# Reshaping a nanobody's interface with ribosomal protein eS4

The target was small ribosomal subunit protein eS4 from the TACK group of archaea: MGSMGSSRHMKRSAAPSFWKIPRKLGQFVVKPSPGPHPISESYSLAILLRDVLKVVKNMREARYVINSGKILVDGVVRMDKKFPVGLMDVIHIPSMNKFYRMLPSKKAMLFPKEIDSESAKLKLCKVKSKNKVKSNKFSYGLHDGRTILSKEDLGLNVGDSVLITIPEGKLVDKVKLEKGSLVLFLKGKHIGKIGTVNDLVKGTFSTEKSAEVYVEGETVRVPLRVLLVVGKDKPLLPVEVGE

The starting binder was a 126-residue nanobody: QVQLVESGGGLVQPGGSLRLSCAASGSDFSEYDMGWYRQAPGKQRELVAHIFSGGSTDYADSVKGRFTISRDNAKNTVYLQMNSLKPEDTAVYYCNEDLSVTYRGRRYIFGLNDSWGQGTQVTVSS

In silico complex, binder last:
């Protein structure tokens, strides 16, 4: 626990959060102020605990637990009751020895599926932007607001996925959105199901890019924005809630 | 943030030996894995040796049997004993705290800190 433990709320709770999460200052890939998930695609941390996970009885208990540093999101203690928790985020409640990943499901907008500690160290993220920045570096923006900086072109484009460590943000693997890719449906009729990309359909000025995907015995055409590439032969992480 | 200072490099003939040291400043050194890396001119930095907080070790194939990584937690120091040095070992050597992740039976090792030290030059030439 060190001198900066989570119980240091009096003088240590606000400042010690940085000190308790050792070496956070060395995580440049994670640090550039990850943009929170959009409000319409997230739960506030307090609402998640009370209403979705139901691990506290009321909002007073939710605030108390959060302010005491007892909840981690993507491996980082979060003391903001309004912190937005969204797609692929990992919730860790150490006192219960429980890890959850927020996954698309018909049961809820995002369902907290219990996961094991091995998979809780990794996160699959969608590339939302790619820019060439000064000094010939590449900047890749991820769906959860993280940024990956690289001196080399990683060969990634918008719509591809990366597997990263959390909280550190180190790149472990990547998978391209292409014919044959496995994709997770984030919305719609097939929400939470994995399909296989049969074809990619180029957009026009009036129509966005889409994919033809084989899922649940049928072929559908959906916009790329409702898909997350999860693998090729098999998903890189367990990403189905199941029913 | 930890401060890491490498030392012990130098010029040595092929077949010779050197011992590198990495002094860490920080109160939690014993809790972290440590690694030695090297970077030759024009090449990418590569992991050479890794030592877990519990003392077990892992090595790049190119140095197995010749290099030994060790740590002294009382002195906040990690060492790299380099024997039977070859011209191909010529590089700037760096240490870092390491992140180790195992998933589906595969081990991934990364330098945890993105701010690398000055390193220590090792030159193997006749």
């Amino acid at each position: 626990m060190g001198s900066m433990g989570s119980s240091r709320h009096m003088k240590r709770s606000a400042a010690p959060s940085f000190w308790k999460i050792p070496r956070k200052l060395g995580q440049f890939v994670v640090k550039p102020s990850p943009g929170p998930h959009p409000i319409s695609e997230s739960y506030s941390l307090a609402i998640l605990l009370r209403d979705v996970l139901k691990v506290v009885k009321n909002m007073r208990e939710a605030r108390y637990v959060i302010n005491s540093g007892k909840i981690l999101v993507d491996g980082v203690v979060r003391m903001d009751k309004k912190f937005p928790v969204g797609l692929m985020d990992v919730i860790h409640i150490p006192s219960m020895n429980k890890f959850y990943r927020m996954l698309p499901s018909k049961k809820a907008m995002l369902f907290p599926k219990e996961i094991d500690s091995e998979s809780a160290k990794l996160k699959l993220c969608k590339v939302k932007s790619k820019n060439k920045v000064k000094s010939n570096k590449f900047s890749y923006g991820l769906h959860d607001g993280r940024t990956i900086l690289s001196k080399e072109d990683l060969g990634l484009n918008v719509g591809d996925s990366v597997l990263i460590t959390i909280p550190e943000g180190k790149l472990v693997d990547k998978v391209k959105l292409e014919k044959g890719s496995l994709v997770l449906f984030l919305k719609g009729k097939h929400i939470g199901k994995i399909g296989t990309v049969n074809d990619l359909v180029k957009g026009t000025f009036s129509t966005e890019k889409s994919a033809e995907v084989y899922v649940e015995g049928e072929t559908v055409r959906v916009p790329l924005r409702v898909l997350l590439v999860v693998g090729k032969d098999k998903p890189l992480l367990p990403v189905e809630v199941g029913e | 943030q930890v401060q890491l200072v490498e030392s012990g490099g130098g010029l040595v003939q092929p077949g010779g030996s050197l011992r590198l040291s990495c002094a860490a400043s920080g109160s939690d050194f014993s809790e972290y894995d440590m690694g030695w890396y090297r970077q030759a001119p024009g090449k990418q930095r590569e992991l050479v040796a890794h030592i877990f907080s519990g003392g077990s070790t892992d090595y790049a194939d190119s140095v197995k049997g010749r290099f030994t990584i060790s740590r002294d937690n009382a002195k906040n120091t990690v060492y790299l004993q380099m024997n039977s040095l070859k011209p191909e070992d010529t590089a700037v050597y760096y240490c870092n705290e390491d992140l180790s992740v195992t998933y589906r039976g595969r081990r991934y090792i990364f330098g945890l800190n993105d701010s690398w030290g000055q390193g220590t030059q090792v030159t193997v030439s006749s």

The site centered on target strands carrying L122, L163, T165, V172 and D173, flanked by helical E118 and K121 and by loops around K170 and K234–L237. It offered hydrophobic side chains and exposed backbone among charged residues, and the nanobody engaged it mainly through CDR3. Numbering is sequential along each chain, not an antibody scheme.

All structures and binding outcomes here were predictions, with no experimental measurements behind them.

## Round 1: Y103D/L112Q/D114I

In the starting CDR3, Y103 lay against target E118, S119, L122 and L237 and hydrogen-bonded to the L236 backbone. Binder L112 and D114 held target K170, through a backbone hydrogen bond and a salt bridge respectively.

The binder carrying Y103D/L112Q/D114I was predicted to fall far short of the starting design, which remained the current lead. No reliable bound arrangement emerged. Putting a carboxylate beside leucines and removing a salt bridge could both have hurt, but the effects were inseparable.

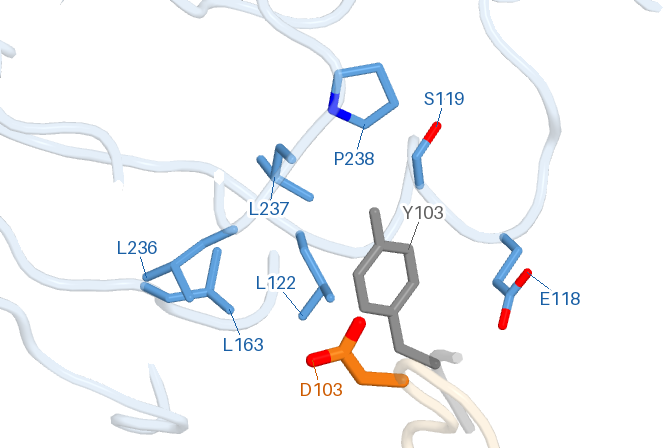
Y103D laid onto the earlier pose near target E118, L122, L236 and L237, with the old side chain gray, the new one orange and target residues blue. The close-ups each come from a single predicted structure, whose polar contacts are dashed; the text follows the consensus of the predictions, so the two can differ.

## Round 2: Y32R/L99D/F110L

Y32 in CDR1 grazed target R23. In CDR3, L99 rested on target T165 and E168, and F110 covered target K170, L171 and V172.

Versus the current lead, this variant was predicted to be a much weaker binder, and it could not be placed with confidence. Repulsion between the new aspartate and target E168 was one plausible cause.

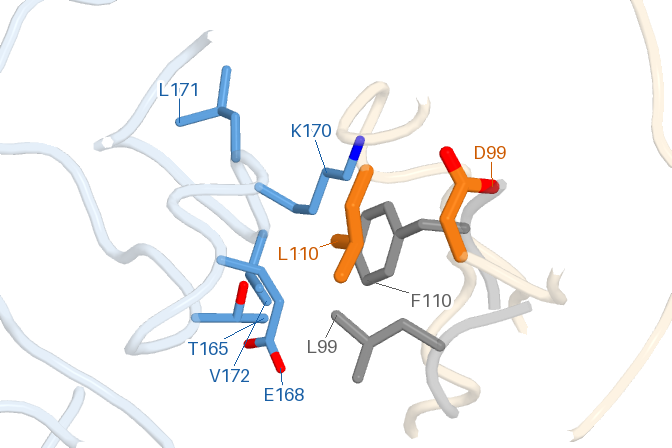
F110L and L99D laid onto the earlier pose, with target T165, E168 and K170–V172.

## Round 3: E97I/Y103M/G105S

Within CDR3, E97 had no persistent target contact and G105 only brushed target E118, whereas Y103 sat against the patch around target L122 and L237.

With these substitutions, the complex was expected to form far less readily, and its geometry was unresolved. Methionine lacks tyrosine's ring and hydroxyl, which may have mattered, although the other changes could have disturbed the loop's shape.

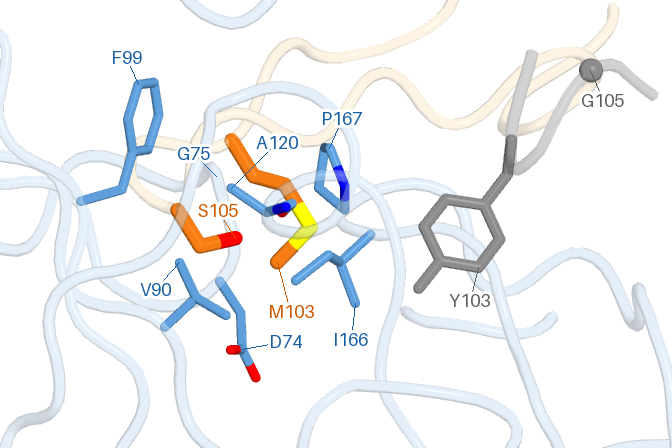
Y103M and G105S laid onto the earlier pose, with target residues including V90, A120, I166 and P167.

## Round 4: F110V

This substitution put a small, beta-branched side chain in place of the CDR3 ring that lay across target K170, L171 and V172.

Against the target, the F110V form performed better in the prediction and became the current lead. Valine kept contact with target K170 and V172, and the binder shifted. Its R106 gained a salt bridge to target D173, its Y103 reached target P238, and framework Q39 replaced Q44 in bonding to target E152. Hydrogen bonds from binder R104 to target P235 and from binder G111 to target K170 disappeared. The smaller residue probably let the loop settle more favorably.

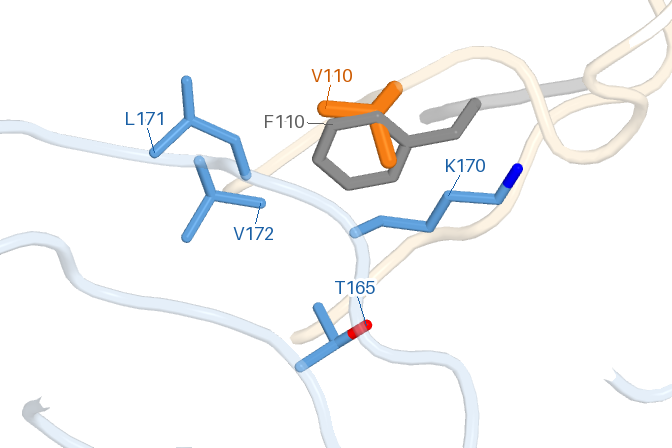
F110V beside target T165, K170, L171 and V172.

## Round 5: V101Y/D114N

In the lead's CDR3, V101 nestled against target K121 and L122, while D114 paired with target K170.

With V101Y/D114N, predicted binding weakened sharply, leaving no trustworthy complex to inspect. Tyrosine may have been too bulky for the valine's space, and asparagine could not preserve the charge pair. Either might have accounted for the loss.

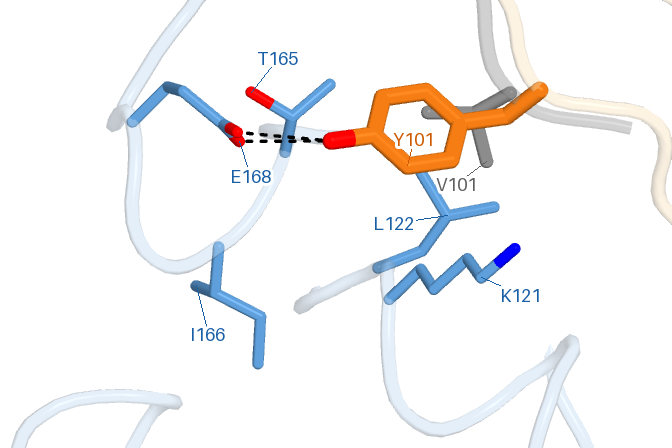
V101Y with target K121, L122, T165, I166 and E168.

## Round 6: R104Q/Y108R/G111N

Along CDR3, R104 sat near the like charge of target K234. Binder Y108 contacted target L122, L163, V172 and D173, and binder G111 skimmed target K170.

Together the substitutions enhanced predicted affinity, and all were carried forward. Q104 lay against target K234 and L236 and hydrogen-bonded to the backbone of K234 and P235. R108 contacted target V172 and bonded to its backbone, while N111 stayed peripheral. Binder Y103 left target E118 and S119 for L163 and V172, and the framework bond to target E152 was lost.

Relief of charge repulsion, new backbone bonds and Y103 taking over surface vacated by Y108 were all plausible contributors, so no single substitution could be credited.

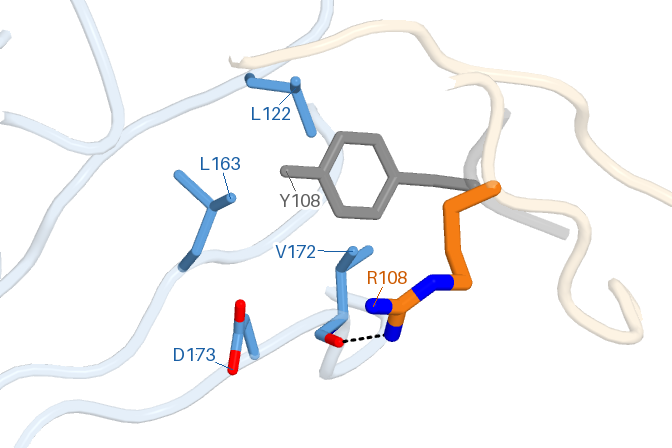
Y108R beside target L122, L163, V172 and D173.

## Round 7: S100G/Y103P/N111H

Binder Y103 now lay against target L122, L163, V172, D173 and L236, with a hydrogen bond to D173. Elsewhere in CDR3, S100 and N111 made only glancing contact with target K121 and K170 respectively.

The binder carrying these changes greatly underperformed the current lead in the calculation and found no convincing placement. Proline could not supply the tyrosine's reach or hydroxyl, and together with the new glycine it may have altered the loop's backbone.

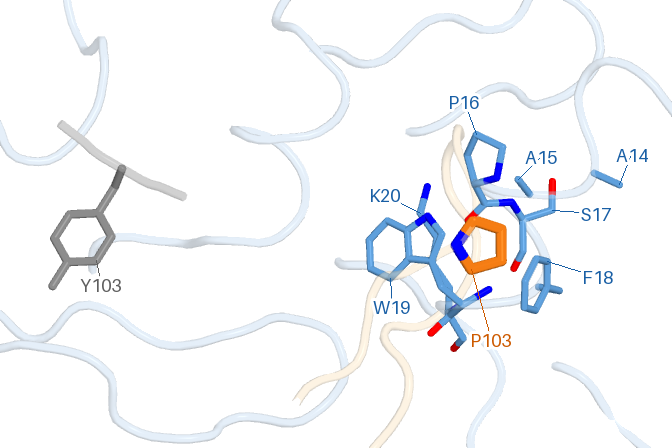
Y103P laid onto the earlier pose, with target residues A14–K20.

## Round 8: E31K/L99I

E31 in CDR1 had no stable partner on the target, and L99 in CDR3 leaned on target T165 and E168.

Versus the current lead, E31K/L99I was predicted to be the stronger binder, and it became the new lead. I99 kept the same partners, while K31 just reached target P167 and E168. The contacts did little to explain the gain. Beta branching might have steadied the loop, or removing a negative charge near target E168 might have helped.

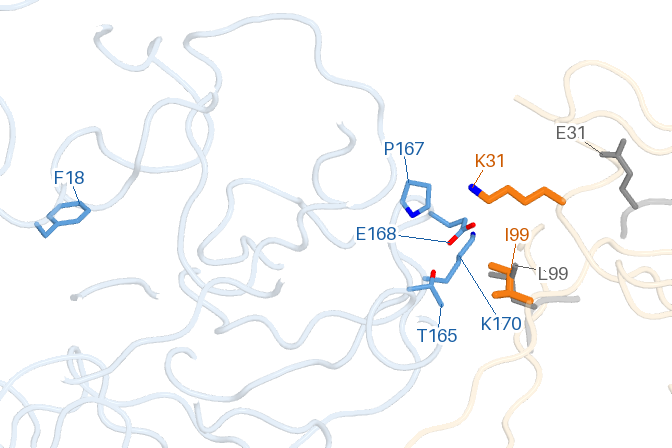
L99I and E31K with target T165, P167, E168 and K170.

## Round 9: I99K/T102Y/L112Q

In CDR3, I99 contacted target T165 and E168, and T102 lightly touched target E118 and L122. Binder L112 rested on target E168 while its backbone bonded to target K170.

After these substitutions, the complex was expected to form much less readily, and no dependable contacts could be assigned. Exchanging aliphatic packing residues for polar ones was a likely liability, though the added bulk at binder position 102 could also have interfered.

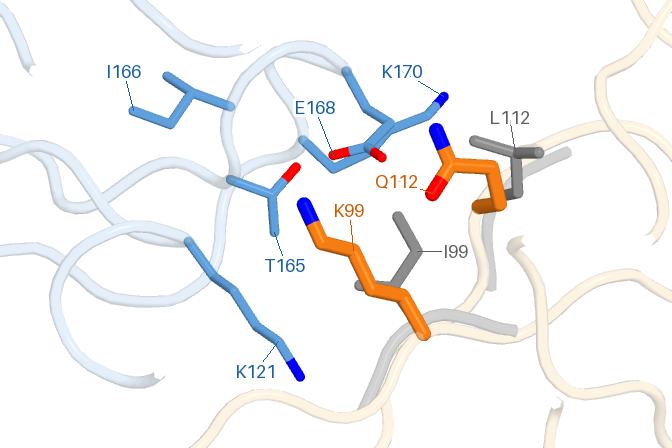
I99K and L112Q laid onto the earlier pose, with target K121, T165, E168 and K170.

## Round 10: I99L/V110F

These substitutions restored starting CDR3 residues where I99 met target T165 and E168 and V110 met target K170.

Against the target, this form was computed to perform far worse than the current lead. L99 retained the same partners, but F110 lay on target V172 instead of K170. Binder V101 lost target V172, and binder Q104 lost its packing and backbone bond with target K234. The ring seemed to displace V101, with effects spreading along the loop, although leucine's share was not isolated.

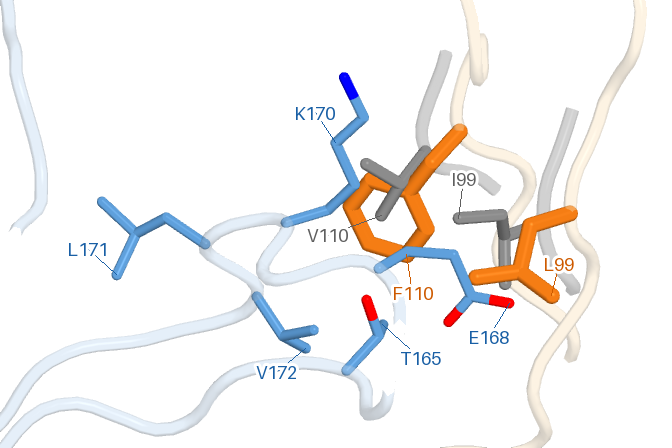
I99L and V110F with target T165, E168 and K170–V172.

## Round 11: K31Y

K31 sat in CDR1 at the rim of the interface, in faint contact with target P167 and E168.

With K31Y, predicted binding held about steady, and the lead kept its lysine. Tyrosine merely grazed target E168. A positive charge here therefore seemed unnecessary, suggesting that round 8 had benefited from isoleucine, from losing the glutamate, or from both.

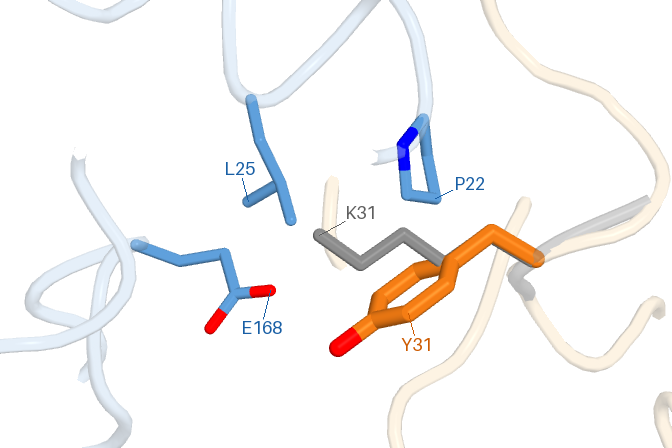
K31Y with the old binder laid onto the new pose, showing target P22, L25 and E168.

## Round 12: L112S

In CDR3, L112 put its side chain against target E168 and made a backbone hydrogen bond to target K170.

The L112S substitution reduced predicted affinity and was not kept. Serine scarcely reached either partner, and new packing between binder V101 and target K121 did not compensate. Serine has the same backbone groups as leucine, so the lost bond suggested that the larger side chain had held the main chain in position.

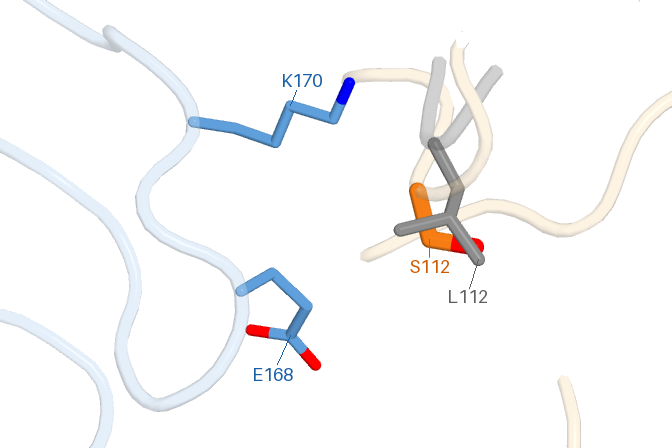
L112S beside target E168 and K170.

## Round 13: I99R/R106F/L112V

In CDR3, R106 formed the salt bridge with target D173. Binder I99 and L112 both contacted target E168, and also engaged target T165 and K170 respectively.

The binder carrying this set was predicted to trail the current lead by a wide margin, with no well-defined binding mode. Phenylalanine could not maintain the salt bridge, and the other replacements may have fitted poorly. A positive residue at binder position 99, near target E168, again failed to rescue a combination.

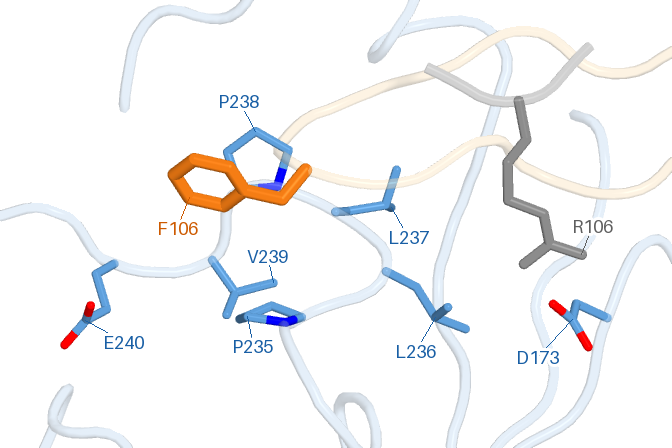
R106F laid onto the earlier pose, with target D173 and P235–E240.

## Round 14: I99F/Y103S

This pair added a ring to CDR3 where I99 met target T165 and E168, and removed one where Y103 covered target L122, L163, V172 and L236 and bonded to D173.

Versus the current lead, the variant was modelled as a far weaker binder of uncertain orientation. Serine was probably too small to cover the hydrophobic patch, while phenylalanine may have crowded its neighbors.

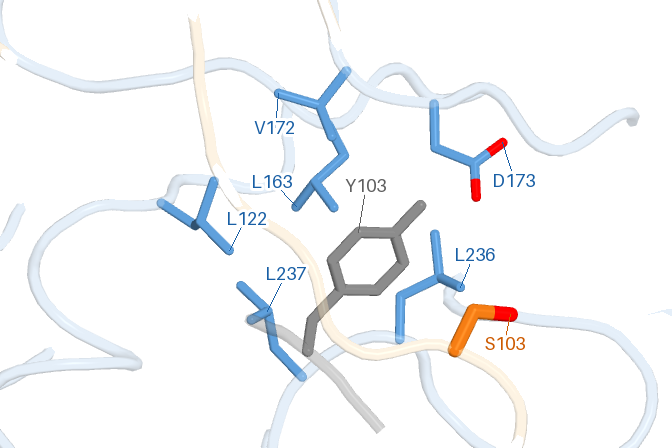
Y103S laid onto the earlier pose, with target L122, L163, V172, D173 and L236.

## Round 15: Q104Y/N111S/D114E

In CDR3, Q104 bonded to the backbone of target K234 and P235 and lay against K234 and L236. Binder N111 brushed target K170, the salt-bridge partner of binder D114.

Given these changes, the complex was expected to form less readily, and the lead stood. Y104 retained only packing against target K234, whereas S111 remained marginal and E114 preserved the salt bridge. Losing glutamine's hold on the target backbone was thus the likeliest explanation, though it was not tested alone.

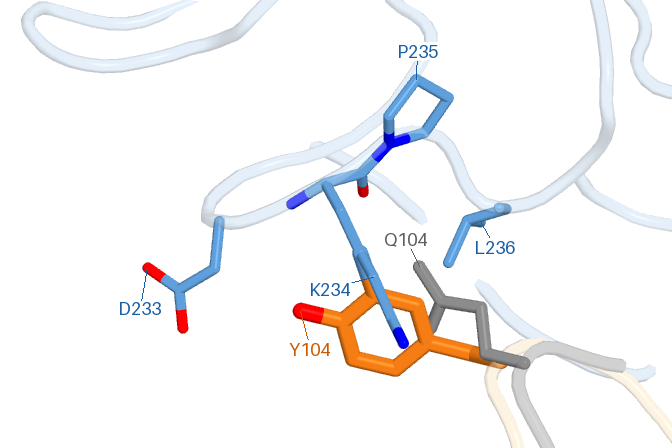
Q104Y beside target D233, K234, P235 and L236.

## Round 16: V110F

Phenylalanine returned to CDR3, this time with I99 retained, replacing the valine that rested on target K170.

Against the target, the V110F form was predicted to perform worse than the current lead. The ring again took up target V172, which binder V101 lost. Binder N111 gained a backbone bond to target K170, but binder Q104 and R106 lost their links to target P235 and D173 respectively. This supported the idea that bulk here unsettled the loop. The larger drop in round 10 also hinted that isoleucine suited position 99 better than leucine.

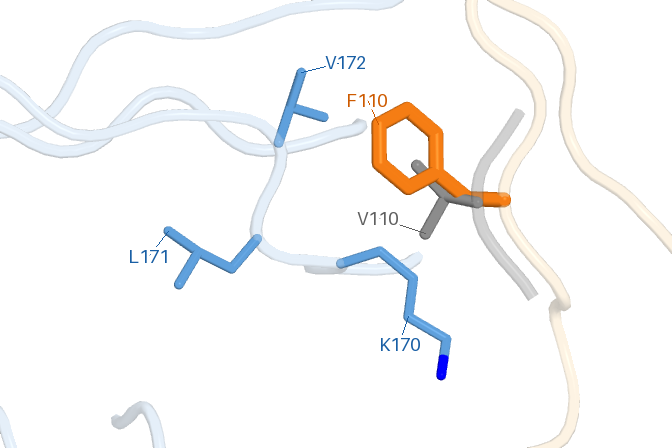
V110F beside target K170, L171 and V172.

## The final design and what the target wants

The best design was the lead from round 8, carrying E31K/L99I/R104Q/Y108R/F110V/G111N: QVQLVESGGGLVQPGGSLRLSCAASGSDFSKYDMGWYRQAPGKQRELVAHIFSGGSTDYADSVKGRFTISRDNAKNTVYLQMNSLKPEDTAVYYCNEDISVTYQGRRRIVNLNDSWGQGTQVTVSS

It was predicted to bind far better than the starting nanobody, although confidence in its interface was only moderate.

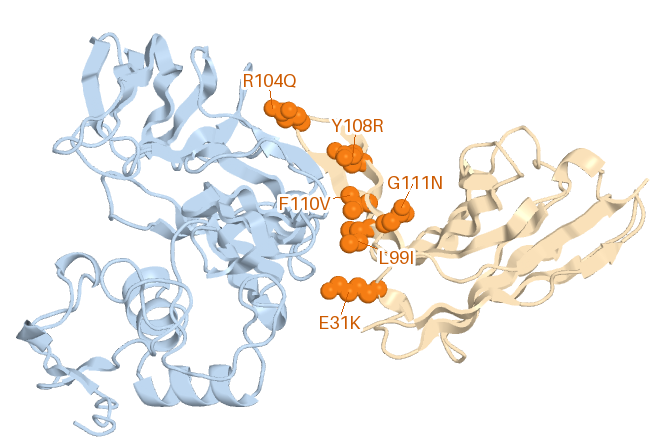
The final complex, with the target pale blue, the binder pale orange and side chains differing from the start as orange spheres.

The predictions favored a CDR3 that covered the target's hydrophobic strands, with V101 and Y103 around target L122 and V172 and the tyrosine also reaching L163. They favored aliphatic residues of the right size nearby: isoleucine at binder position 99, compact valine at 110 and leucine at 112.

Around that packing, the preferred design used Q104 and R108 to hydrogen-bond to exposed target backbone, and Y32 to bond to target E168. It also matched charges, with R106 opposite target D173 and D114 opposite target K170. Binder position 31 accepted lysine or tyrosine about equally.

The clearest things to avoid, judging from single substitutions, were phenylalanine at 110 and serine at 112. The predictions also disfavored every variant that replaced Y103, put a charged or aromatic residue at 99, introduced tyrosine at 101, 102 or 104, or removed the charge at 106 or 114. Those changes always came with others, so their individual costs remained uncertain.